Engineer: The target is a bacterial HTH lysR-type domain-containing protein, with this sequence: MEGLEIHCKVWLEREGKVVFGRGRLELLKGIQEYGSLAETARHLGMSYRAAWGRLKSSEDRLGLKLVEKVAGRGRGQRLNLTPLSQKLLQAFEELEQELTALLAARKARFDQHLDSLNNPIC

The starting antibody Fv, numbered sequentially along each chain, is: VH: EVQLQQSGAELVRAGSSVKMSCKASGYTSTSYTINWVKQRPGQGLEWIGYINIKYGWTKYNEKFKGKTTLTVDKSSSTAYMQLRSLTSEDSAVYFCARLDLSSPTLALDYWGQGTTLTVSS VL: DIQMTQTTSSLSASLGDRVTISCRASQDIIEFLNWYQQKPDGTVKLLIYYASKLHSGVPSRFSGSGSGTDYSLTISNLEQEDIATYFCQQSYLYPWTFGGGTKLEIK

This is the structural model for those sequences.
Amino acid sequence: MEGLEIHCKVWLEREGKVVFGRGRLELLKGIQEYGSLAETARHLGMSYRAAWGRLKSSEDRLGLKLVEKVAGRGRGQRLNLTPLSQKLLQAFEELEQELTALLAARKARFDQHLDSLNNPIC
Amino acid sequence: EVQLQQSGAELVRAGSSVKMSCKASGYTSTSYTINWVKQRPGQGLEWIGYINIKYGWTKYNEKFKGKTTLTVDKSSSTAYMQLRSLTSEDSAVYFCARLDLSSPTLALDYWGQGTTLTVSS
Amino acid sequence: DIQMTQTTSSLSASLGDRVTISCRASQDIIEFLNWYQQKPDGTVKLLIYYASKLHSGVPSRFSGSGSGTDYSLTISNLEQEDIATYFCQQSYLYPWTFGGGTKLEIK
Repeated sequence: MEGLEIHCKVWLEREGKVVFGRGRLELLKGIQEYGSLAETARHLGMSYRAAWGRLKSSEDRLGLKLVEKVAGRGRGQRLNLTPLSQKLLQAFEELEQELTALLAARKARFDQHLDSLNNPIC
Repeated sequence: EVQLQQSGAELVRAGSSVKMSCKASGYTSTSYTINWVKQRPGQGLEWIGYINIKYGWTKYNEKFKGKTTLTVDKSSSTAYMQLRSLTSEDSAVYFCARLDLSSPTLALDYWGQGTTLTVSS
Repeated sequence: DIQMTQTTSSLSASLGDRVTISCRASQDIIEFLNWYQQKPDGTVKLLIYYASKLHSGVPSRFSGSGSGTDYSLTISNLEQEDIATYFCQQSYLYPWTFGGGTKLEIK
């Protein structure tokens, strides 16, 4: 099938509840870049309350902190990622890269199934 | 065109440290890692580790974890590798190579020219 | 660590020949296997990724195959510019590891 691409979504669950996934990953990346949950939420097009709720739910379900307040330079406090967050981001990015590579490489097998659907009996 | 330009050959004394560079050009994205690879004369290739150019995340081959430090200057798209406590076993050619995170290849698609390190007694 | 073995360390062939270079992994690497060419001047280039996918700009006389633990690189219609050492490398698990290399010489 020309132009089709296979994509996937992956997330971590504990006891049937989402703990971490692409959305939380984007929150943590933003906090690392901007140092602020409010600024991150703005860039992601979500409310501060929604961003806070997602971050807090992941922390609660993991039982571990993902961000920490650090005395900021200049005007107030900055948010930094904890060592756990850094490792989680790195591990999750590696997982997604590996899955994406596998799916792209396996597309030929998938296309063979679709070719049988496009091959009518005369 | 993607190019990785590495710093020049180094001749250093045993026990000292050295820092070599790998500058990327011809690619505007920061969505890649720089991987470092060691090649001793007459031997194969050893993967040392990577650094994510955008976020500074590192991963090290355990064999090199006490020997090497990978850093990056994002503003200049330059990755650095420092080797410490040099011995004759560290004499080698060191390559940097790119893993493009926006591509599903999971392979080192562009390599620098290599930096030759010679450690003298 | 996954051990990558290229049992043939050097290989001699004539122009126009078809050459096959083997690589074996110590465990199943699910086709996360790459091939690199190192020219005599030290220049390294990617040839094949994911066991059989040709990297952009690589001549079609290069091909890769294999699965599980056994992989090969084939060069058809050998040319003078193919004088090089060829390395396989697995990208399935960290640390990434390379085969010992196969040096190709043209008679």

Analyst: All structures and binding outcomes here are computed predictions rather than measurements.

Engineer: The first step takes heavy leucine 101 to methionine, light lysine 53 to glycine and light tyrosine 94 to phenylalanine. What happens?

Analyst: Predicted binding is weaker. Originally, heavy Leu101 and light Lys53 graze target Gln97 and Ala105 respectively, while light Tyr94 rests against target Glu94. The variant cannot be placed reliably, so the cause stays open.

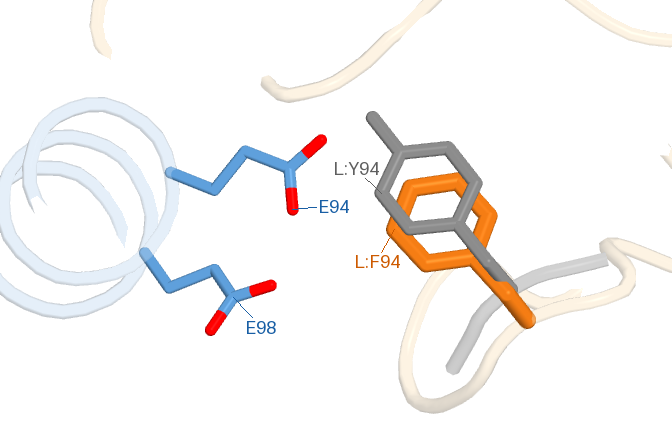
Light tyrosine 94 to phenylalanine beside target Glu94 and Glu98, with the old side chain gray, the new one orange and target residues blue. In every panel, a dashed line is a polar contact in that particular model; a bond that most other predictions lack is treated as absent in the text.

Engineer: What about heavy tyrosine 55 to aspartate with heavy threonine 58 to serine?

Analyst: That is far inferior by the score, with no dependable pose. In CDR-H2, Tyr55 lies against target Lys29, and Thr58 hydrogen-bonds to target Gln90 through its backbone. Serine retains that backbone, so losing the ring is the likelier problem.

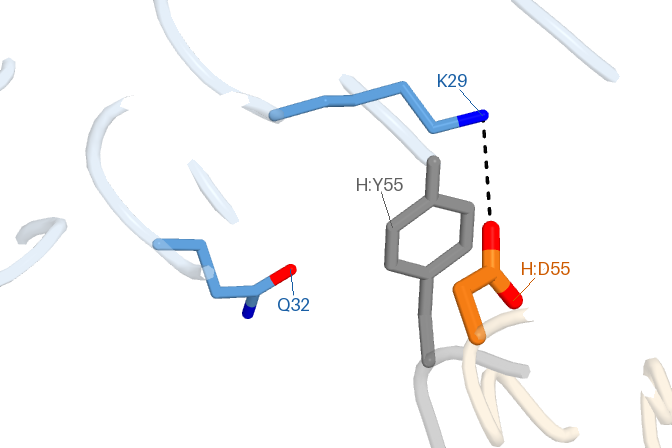
Heavy tyrosine 55 to aspartate, with target Lys29 and Gln32.

Engineer: And heavy threonine 33 to asparagine with heavy asparagine 52 to arginine?

Analyst: The modelled interface improves, making this the running best. Neither original residue has a lasting target contact, nor does Asn33. Arg52, however, forms a salt bridge with target Glu93. That plausibly outweighs its proximity to the positive target Lys29, and heavy Trp57 losing touch with target Gln86 and Glu93.

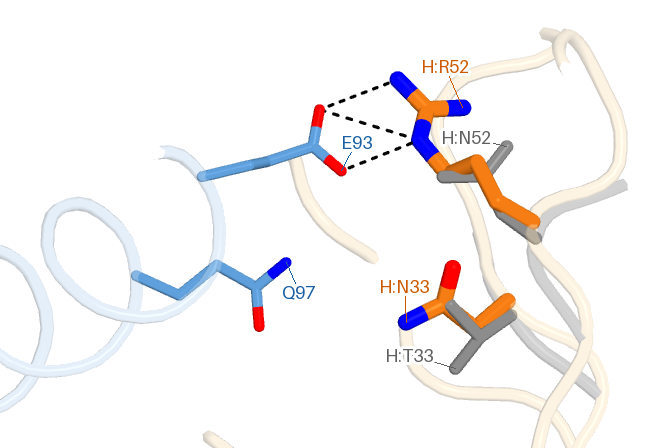
Heavy asparagine 52 to arginine and threonine 33 to asparagine, with target Glu93 and Gln97.

Engineer: From there, how do heavy threonine 58 to leucine, heavy leucine 106 to tyrosine and light isoleucine 30 to tyrosine fare?

Analyst: Predicted binding is much weaker, and the pose is uncertain. Besides the Thr58 backbone bond, the running best has heavy Leu106 nestled against target Glu98 and Ala101, and light Ile30 skimming target Leu102 and Arg106. Every replacement adds bulk, so crowding is possible.

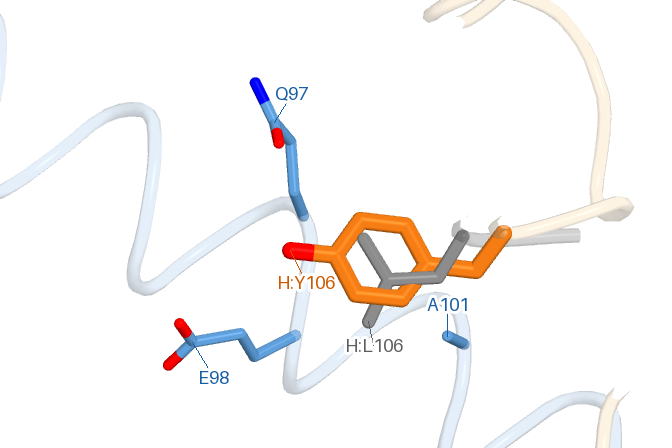
Heavy leucine 106 to tyrosine, laid onto the earlier design's pose, with target Gln97, Glu98 and Ala101.

Engineer: Suppose we take heavy tyrosine 50 to arginine and light tyrosine 50 to leucine?

Analyst: The modelled interface deteriorates sharply, leaving no trustworthy placement. Heavy Tyr50 hydrogen-bonds to target Gln90 and Glu94, while light Tyr50 covers target Ala105. Arginine can donate hydrogen bonds too, but may miss the geometry a rigid ring provides.

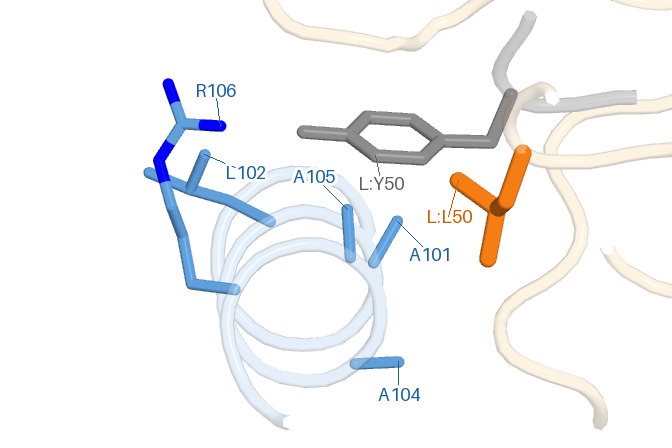
Light tyrosine 50 to leucine, with target Ala101, Leu102, Ala104, Ala105 and Arg106.

Engineer: What follows from light isoleucine 30 to leucine and light phenylalanine 32 to tyrosine?

Analyst: It is predicted to bind worse. In CDR-L1, position 30 loses its faint contacts, and position 32 trades packing against target Ala101 and Leu102 for a hydrogen bond to the target Glu98 backbone. Heavy Trp57 recovers its contacts and light Tyr50 reaches target Leu102, but nonpolar contact at 32 may matter more.

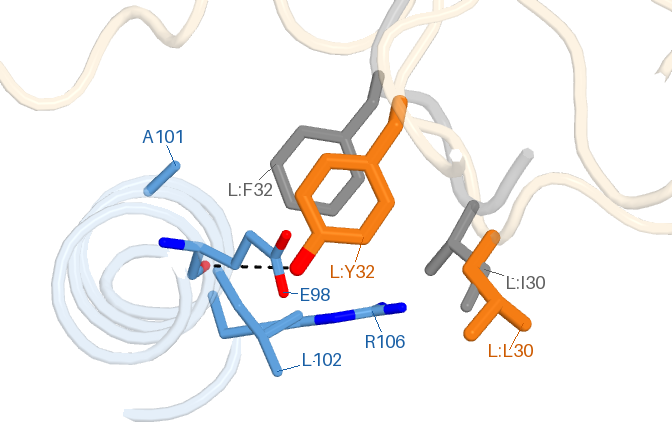
Light phenylalanine 32 to tyrosine and isoleucine 30 to leucine, with target Glu98, Ala101, Leu102 and Arg106.

Engineer: How about heavy proline 104 to arginine, light tyrosine 50 to isoleucine and light tyrosine 94 to arginine?

Analyst: Predicted binding is stronger, and this becomes the running best. Light Tyr94 only brushes target Glu94 and Glu98, whereas Arg94 forms salt bridges with both, suiting that acidic patch. Heavy Arg104 keeps proline's contact with target Thr100, gives up Ala104, and hydrogen-bonds to target His7 and the Ile6 backbone. Light Ile50 still covers target Ala105, and heavy Trp57 regains target Gln86 and Glu93. No replacement can be credited alone.

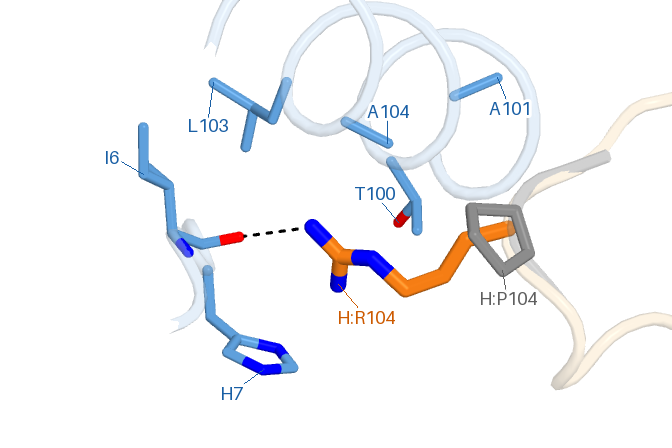
Heavy proline 104 to arginine, with target Ile6, His7, Thr100 and Ala104.

Engineer: This step takes heavy tyrosine 50 to leucine, tyrosine 55 to glutamine and leucine 101 to glycine. The result?

Analyst: It is predicted to bind far worse, without a credible pose. Leucine cannot make Tyr50's hydrogen bonds, glutamine lacks the ring now lying against target Lys29 and Gln32, and glycine removes the side chain meeting target Glu93 and Gln97. Any of these could be responsible.

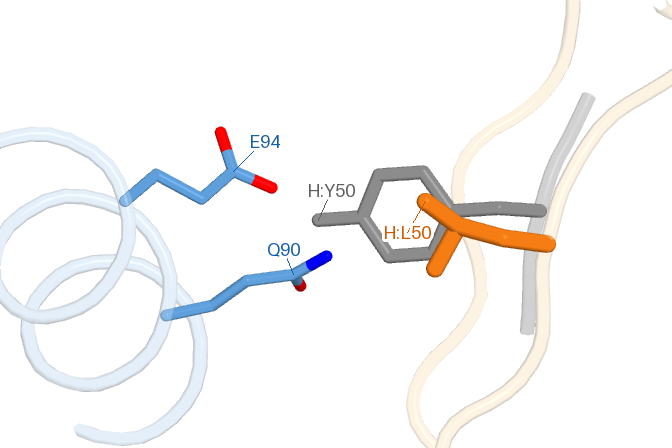
Heavy tyrosine 50 to leucine, with target Gln90 and Glu94.

Engineer: And heavy arginine 52 to serine, leucine 101 to phenylalanine and arginine 104 to tyrosine?

Analyst: By the score it is greatly inferior, and its placement is unresolved. Serine cannot keep the salt bridge to target Glu93. Rings may also fit poorly where Leu101 meets target Gln97 and Arg104 reaches the target's Ile6 and His7 loop.

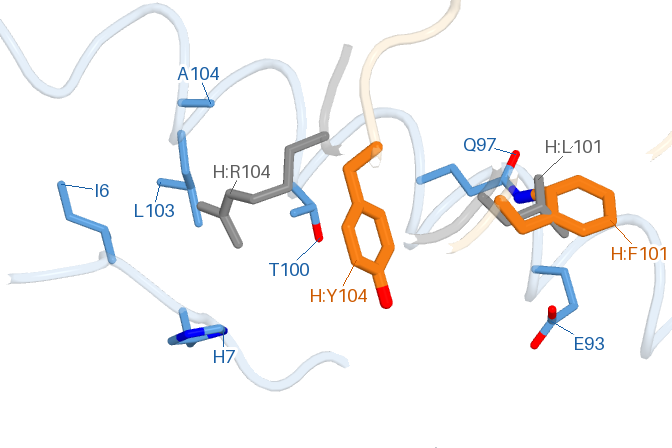
Heavy arginine 104 to tyrosine and leucine 101 to phenylalanine, with target Ile6, His7, Glu93, Gln97 and Thr100.

Engineer: What if we take heavy arginine 104 to proline and light tyrosine 92 to phenylalanine?

Analyst: Predicted binding is about level, and the running best stays. Proline forfeits the loop hydrogen bonds but sits against target Thr100 and Ala104, and light Lys53 also meets Ala104. Light position 92 has no persistent contact either way. This suggests the earlier gain owes more to light Arg94 or Ile50 than to heavy Arg104.

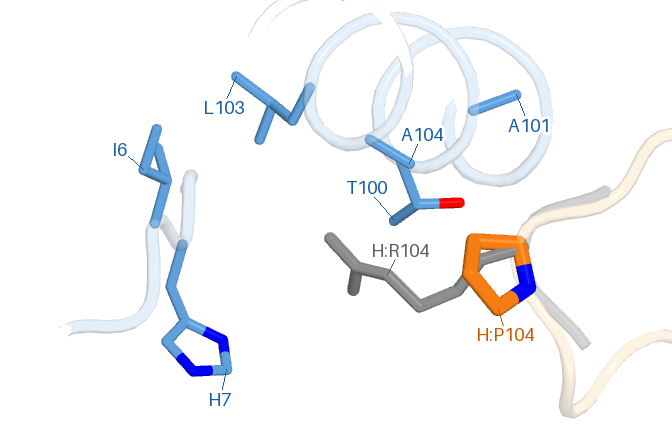
Heavy arginine 104 to proline, with target Ile6, His7, Thr100 and Ala104.

Engineer: Where do light isoleucine 30 to glutamine and light phenylalanine 32 to isoleucine lead?

Analyst: The pair is superior by the score and carries forward as the running best. Where Ile30 just grazes target Leu102, Gln30 settles against it and hydrogen-bonds to target Arg106. Ile32 keeps target Ala101 but releases Leu102. Light Ile50 gains target Ala104, and light Arg94 takes over from heavy Lys59 in packing against target Glu94. Glutamine's length and polar tip probably suit this mixed surface.

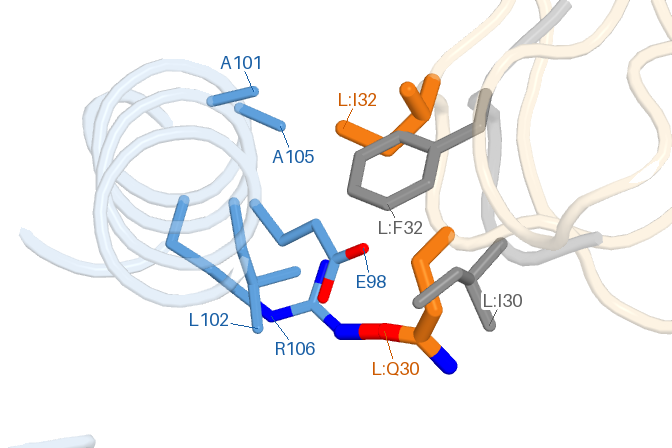
Light phenylalanine 32 to isoleucine and isoleucine 30 to glutamine, with target Ala101, Leu102 and Arg106.

Engineer: What comes of heavy tyrosine 55 to phenylalanine, heavy leucine 101 to arginine and light glutamate 31 to arginine?

Analyst: The modelled interface deteriorates. Heavy Phe55 preserves the ring's contacts. Heavy Arg101 gains a salt bridge to target Glu93, but loses leucine's backbone hydrogen bond to target Gln97 and approaches the positive target Lys29. Light Arg31 loses glutamate's salt bridge to target Arg106 and merely skims Ala105. The charge replacements seem the likelier causes.

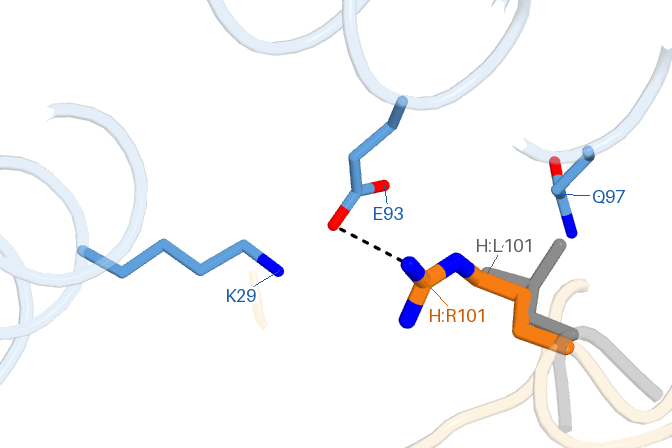
Heavy leucine 101 to arginine, with target Lys29, Glu93 and Gln97.

Engineer: How does heavy tyrosine 50 to lysine do with light isoleucine 32 to asparagine?

Analyst: Predicted binding is far weaker. Heavy Lys50 hardly reaches target Glu94 despite the opposite charge, and tyrosine's hydrogen bonds vanish. Light Asn32 swaps packing against target Ala101 for glancing contacts, probably a poor match for that nonpolar patch.

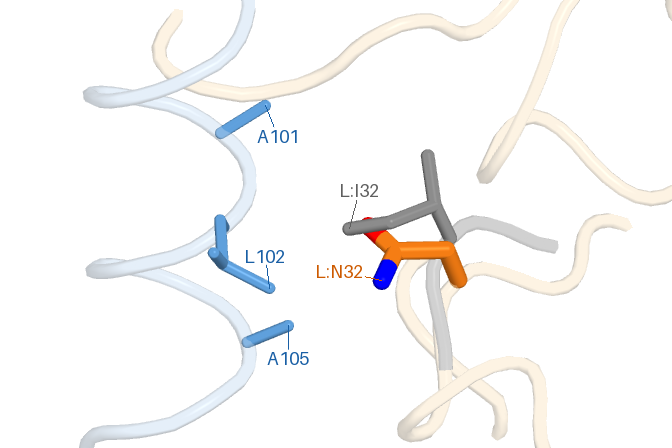
Light isoleucine 32 to asparagine, with target Ala101, Leu102 and Ala105.

Engineer: And heavy aspartate 100 to threonine, heavy arginine 104 to lysine and light isoleucine 32 to valine?

Analyst: The modelled interface deteriorates badly. Heavy position 100 loses its faint touch on target Gln97, heavy Lys104 keeps target Thr100 without the loop bonds, and light Val32 falls short of target Ala101. Heavy Trp57 also loses its bond to target Gln86. Since proline does without the loop bonds, their loss alone seems an insufficient explanation.

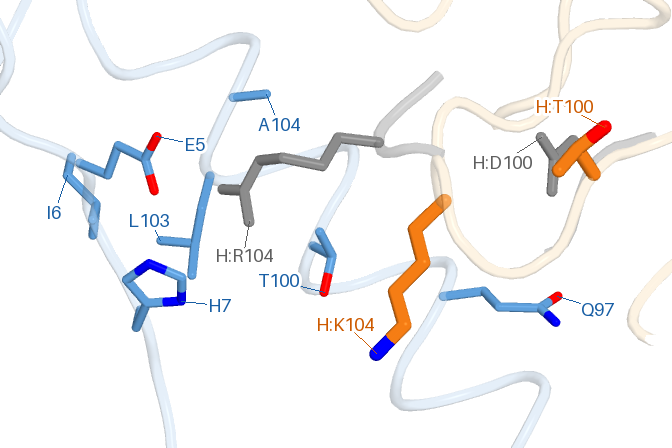
Heavy arginine 104 to lysine and aspartate 100 to threonine, with target Ile6, His7, Gln97 and Thr100.

Engineer: What about heavy tyrosine 55 to histidine with light arginine 94 to glutamate?

Analyst: That is predicted to bind much worse, with no reliable pose. Glutamate presumably repels target Glu94 and Glu98, which arginine pairs with. Histidine also offers a smaller, more polar ring to target Lys29 and Gln32.

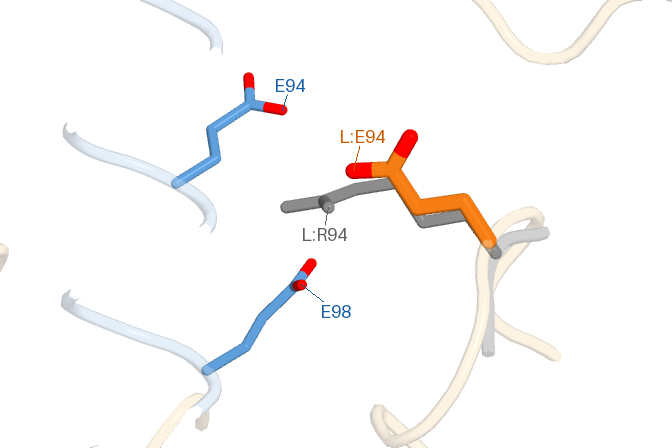
Light arginine 94 to glutamate, with target Glu94 and Glu98.

Engineer: Which design is best overall?

Analyst: The one carrying heavy Asn33, Arg52 and Arg104 with light Gln30, Ile32, Ile50 and Arg94. It has a confident modelled interface and is predicted to bind far better than the start: VH: EVQLQQSGAELVRAGSSVKMSCKASGYTSTSYNINWVKQRPGQGLEWIGYIRIKYGWTKYNEKFKGKTTLTVDKSSSTAYMQLRSLTSEDSAVYFCARLDLSSRTLALDYWGQGTTLTVSS VL: DIQMTQTTSSLSASLGDRVTISCRASQDIQEILNWYQQKPDGTVKLLIYIASKLHSGVPSRFSGSGSGTDYSLTISNLEQEDIATYFCQQSYLRPWTFGGGTKLEIK

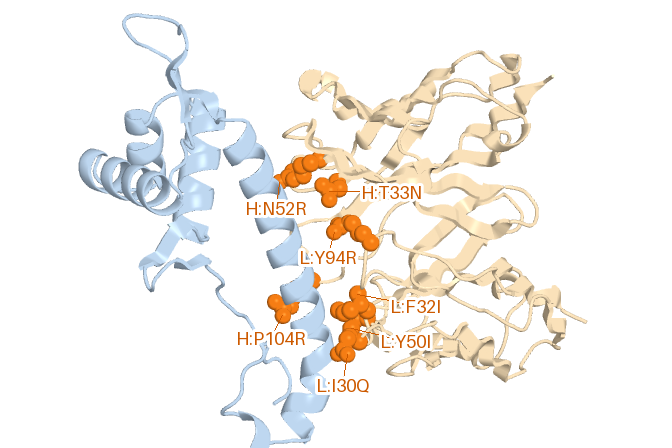
The final complex, with the target pale blue, the binder pale orange and side chains that differ from the start as orange spheres.

Engineer: What does this target want from a binder?

Analyst: The predictions favor matching charges along its helical surface. Heavy Arg52 pairs with target Glu93, heavy Lys54 with Glu33, heavy Lys59 with Glu94, light Arg94 with Glu94 and Glu98, and light Glu31 with Arg106.

They favor heavy-chain aromatics: Tyr50 bonding to target Gln90 and Glu94, Tyr55 against target Lys29 and Gln32, and Trp57 across target Gln86, Leu89, Gln90 and Glu93. Medium nonpolar side chains suit the stretch from target Gln97 to Ala105, namely leucines at heavy 101 and 106 and isoleucines at light 32 and 50. Light Gln30 adds a hydrogen bond to target Arg106, while heavy 104 accepts arginine or proline.

They disfavor replacing heavy Tyr50, Tyr55 or Leu101, reversing the charge at light 31 or 94, and putting polar or undersized side chains at light 32. Because replacements come in groups, these individual preferences remain inferences.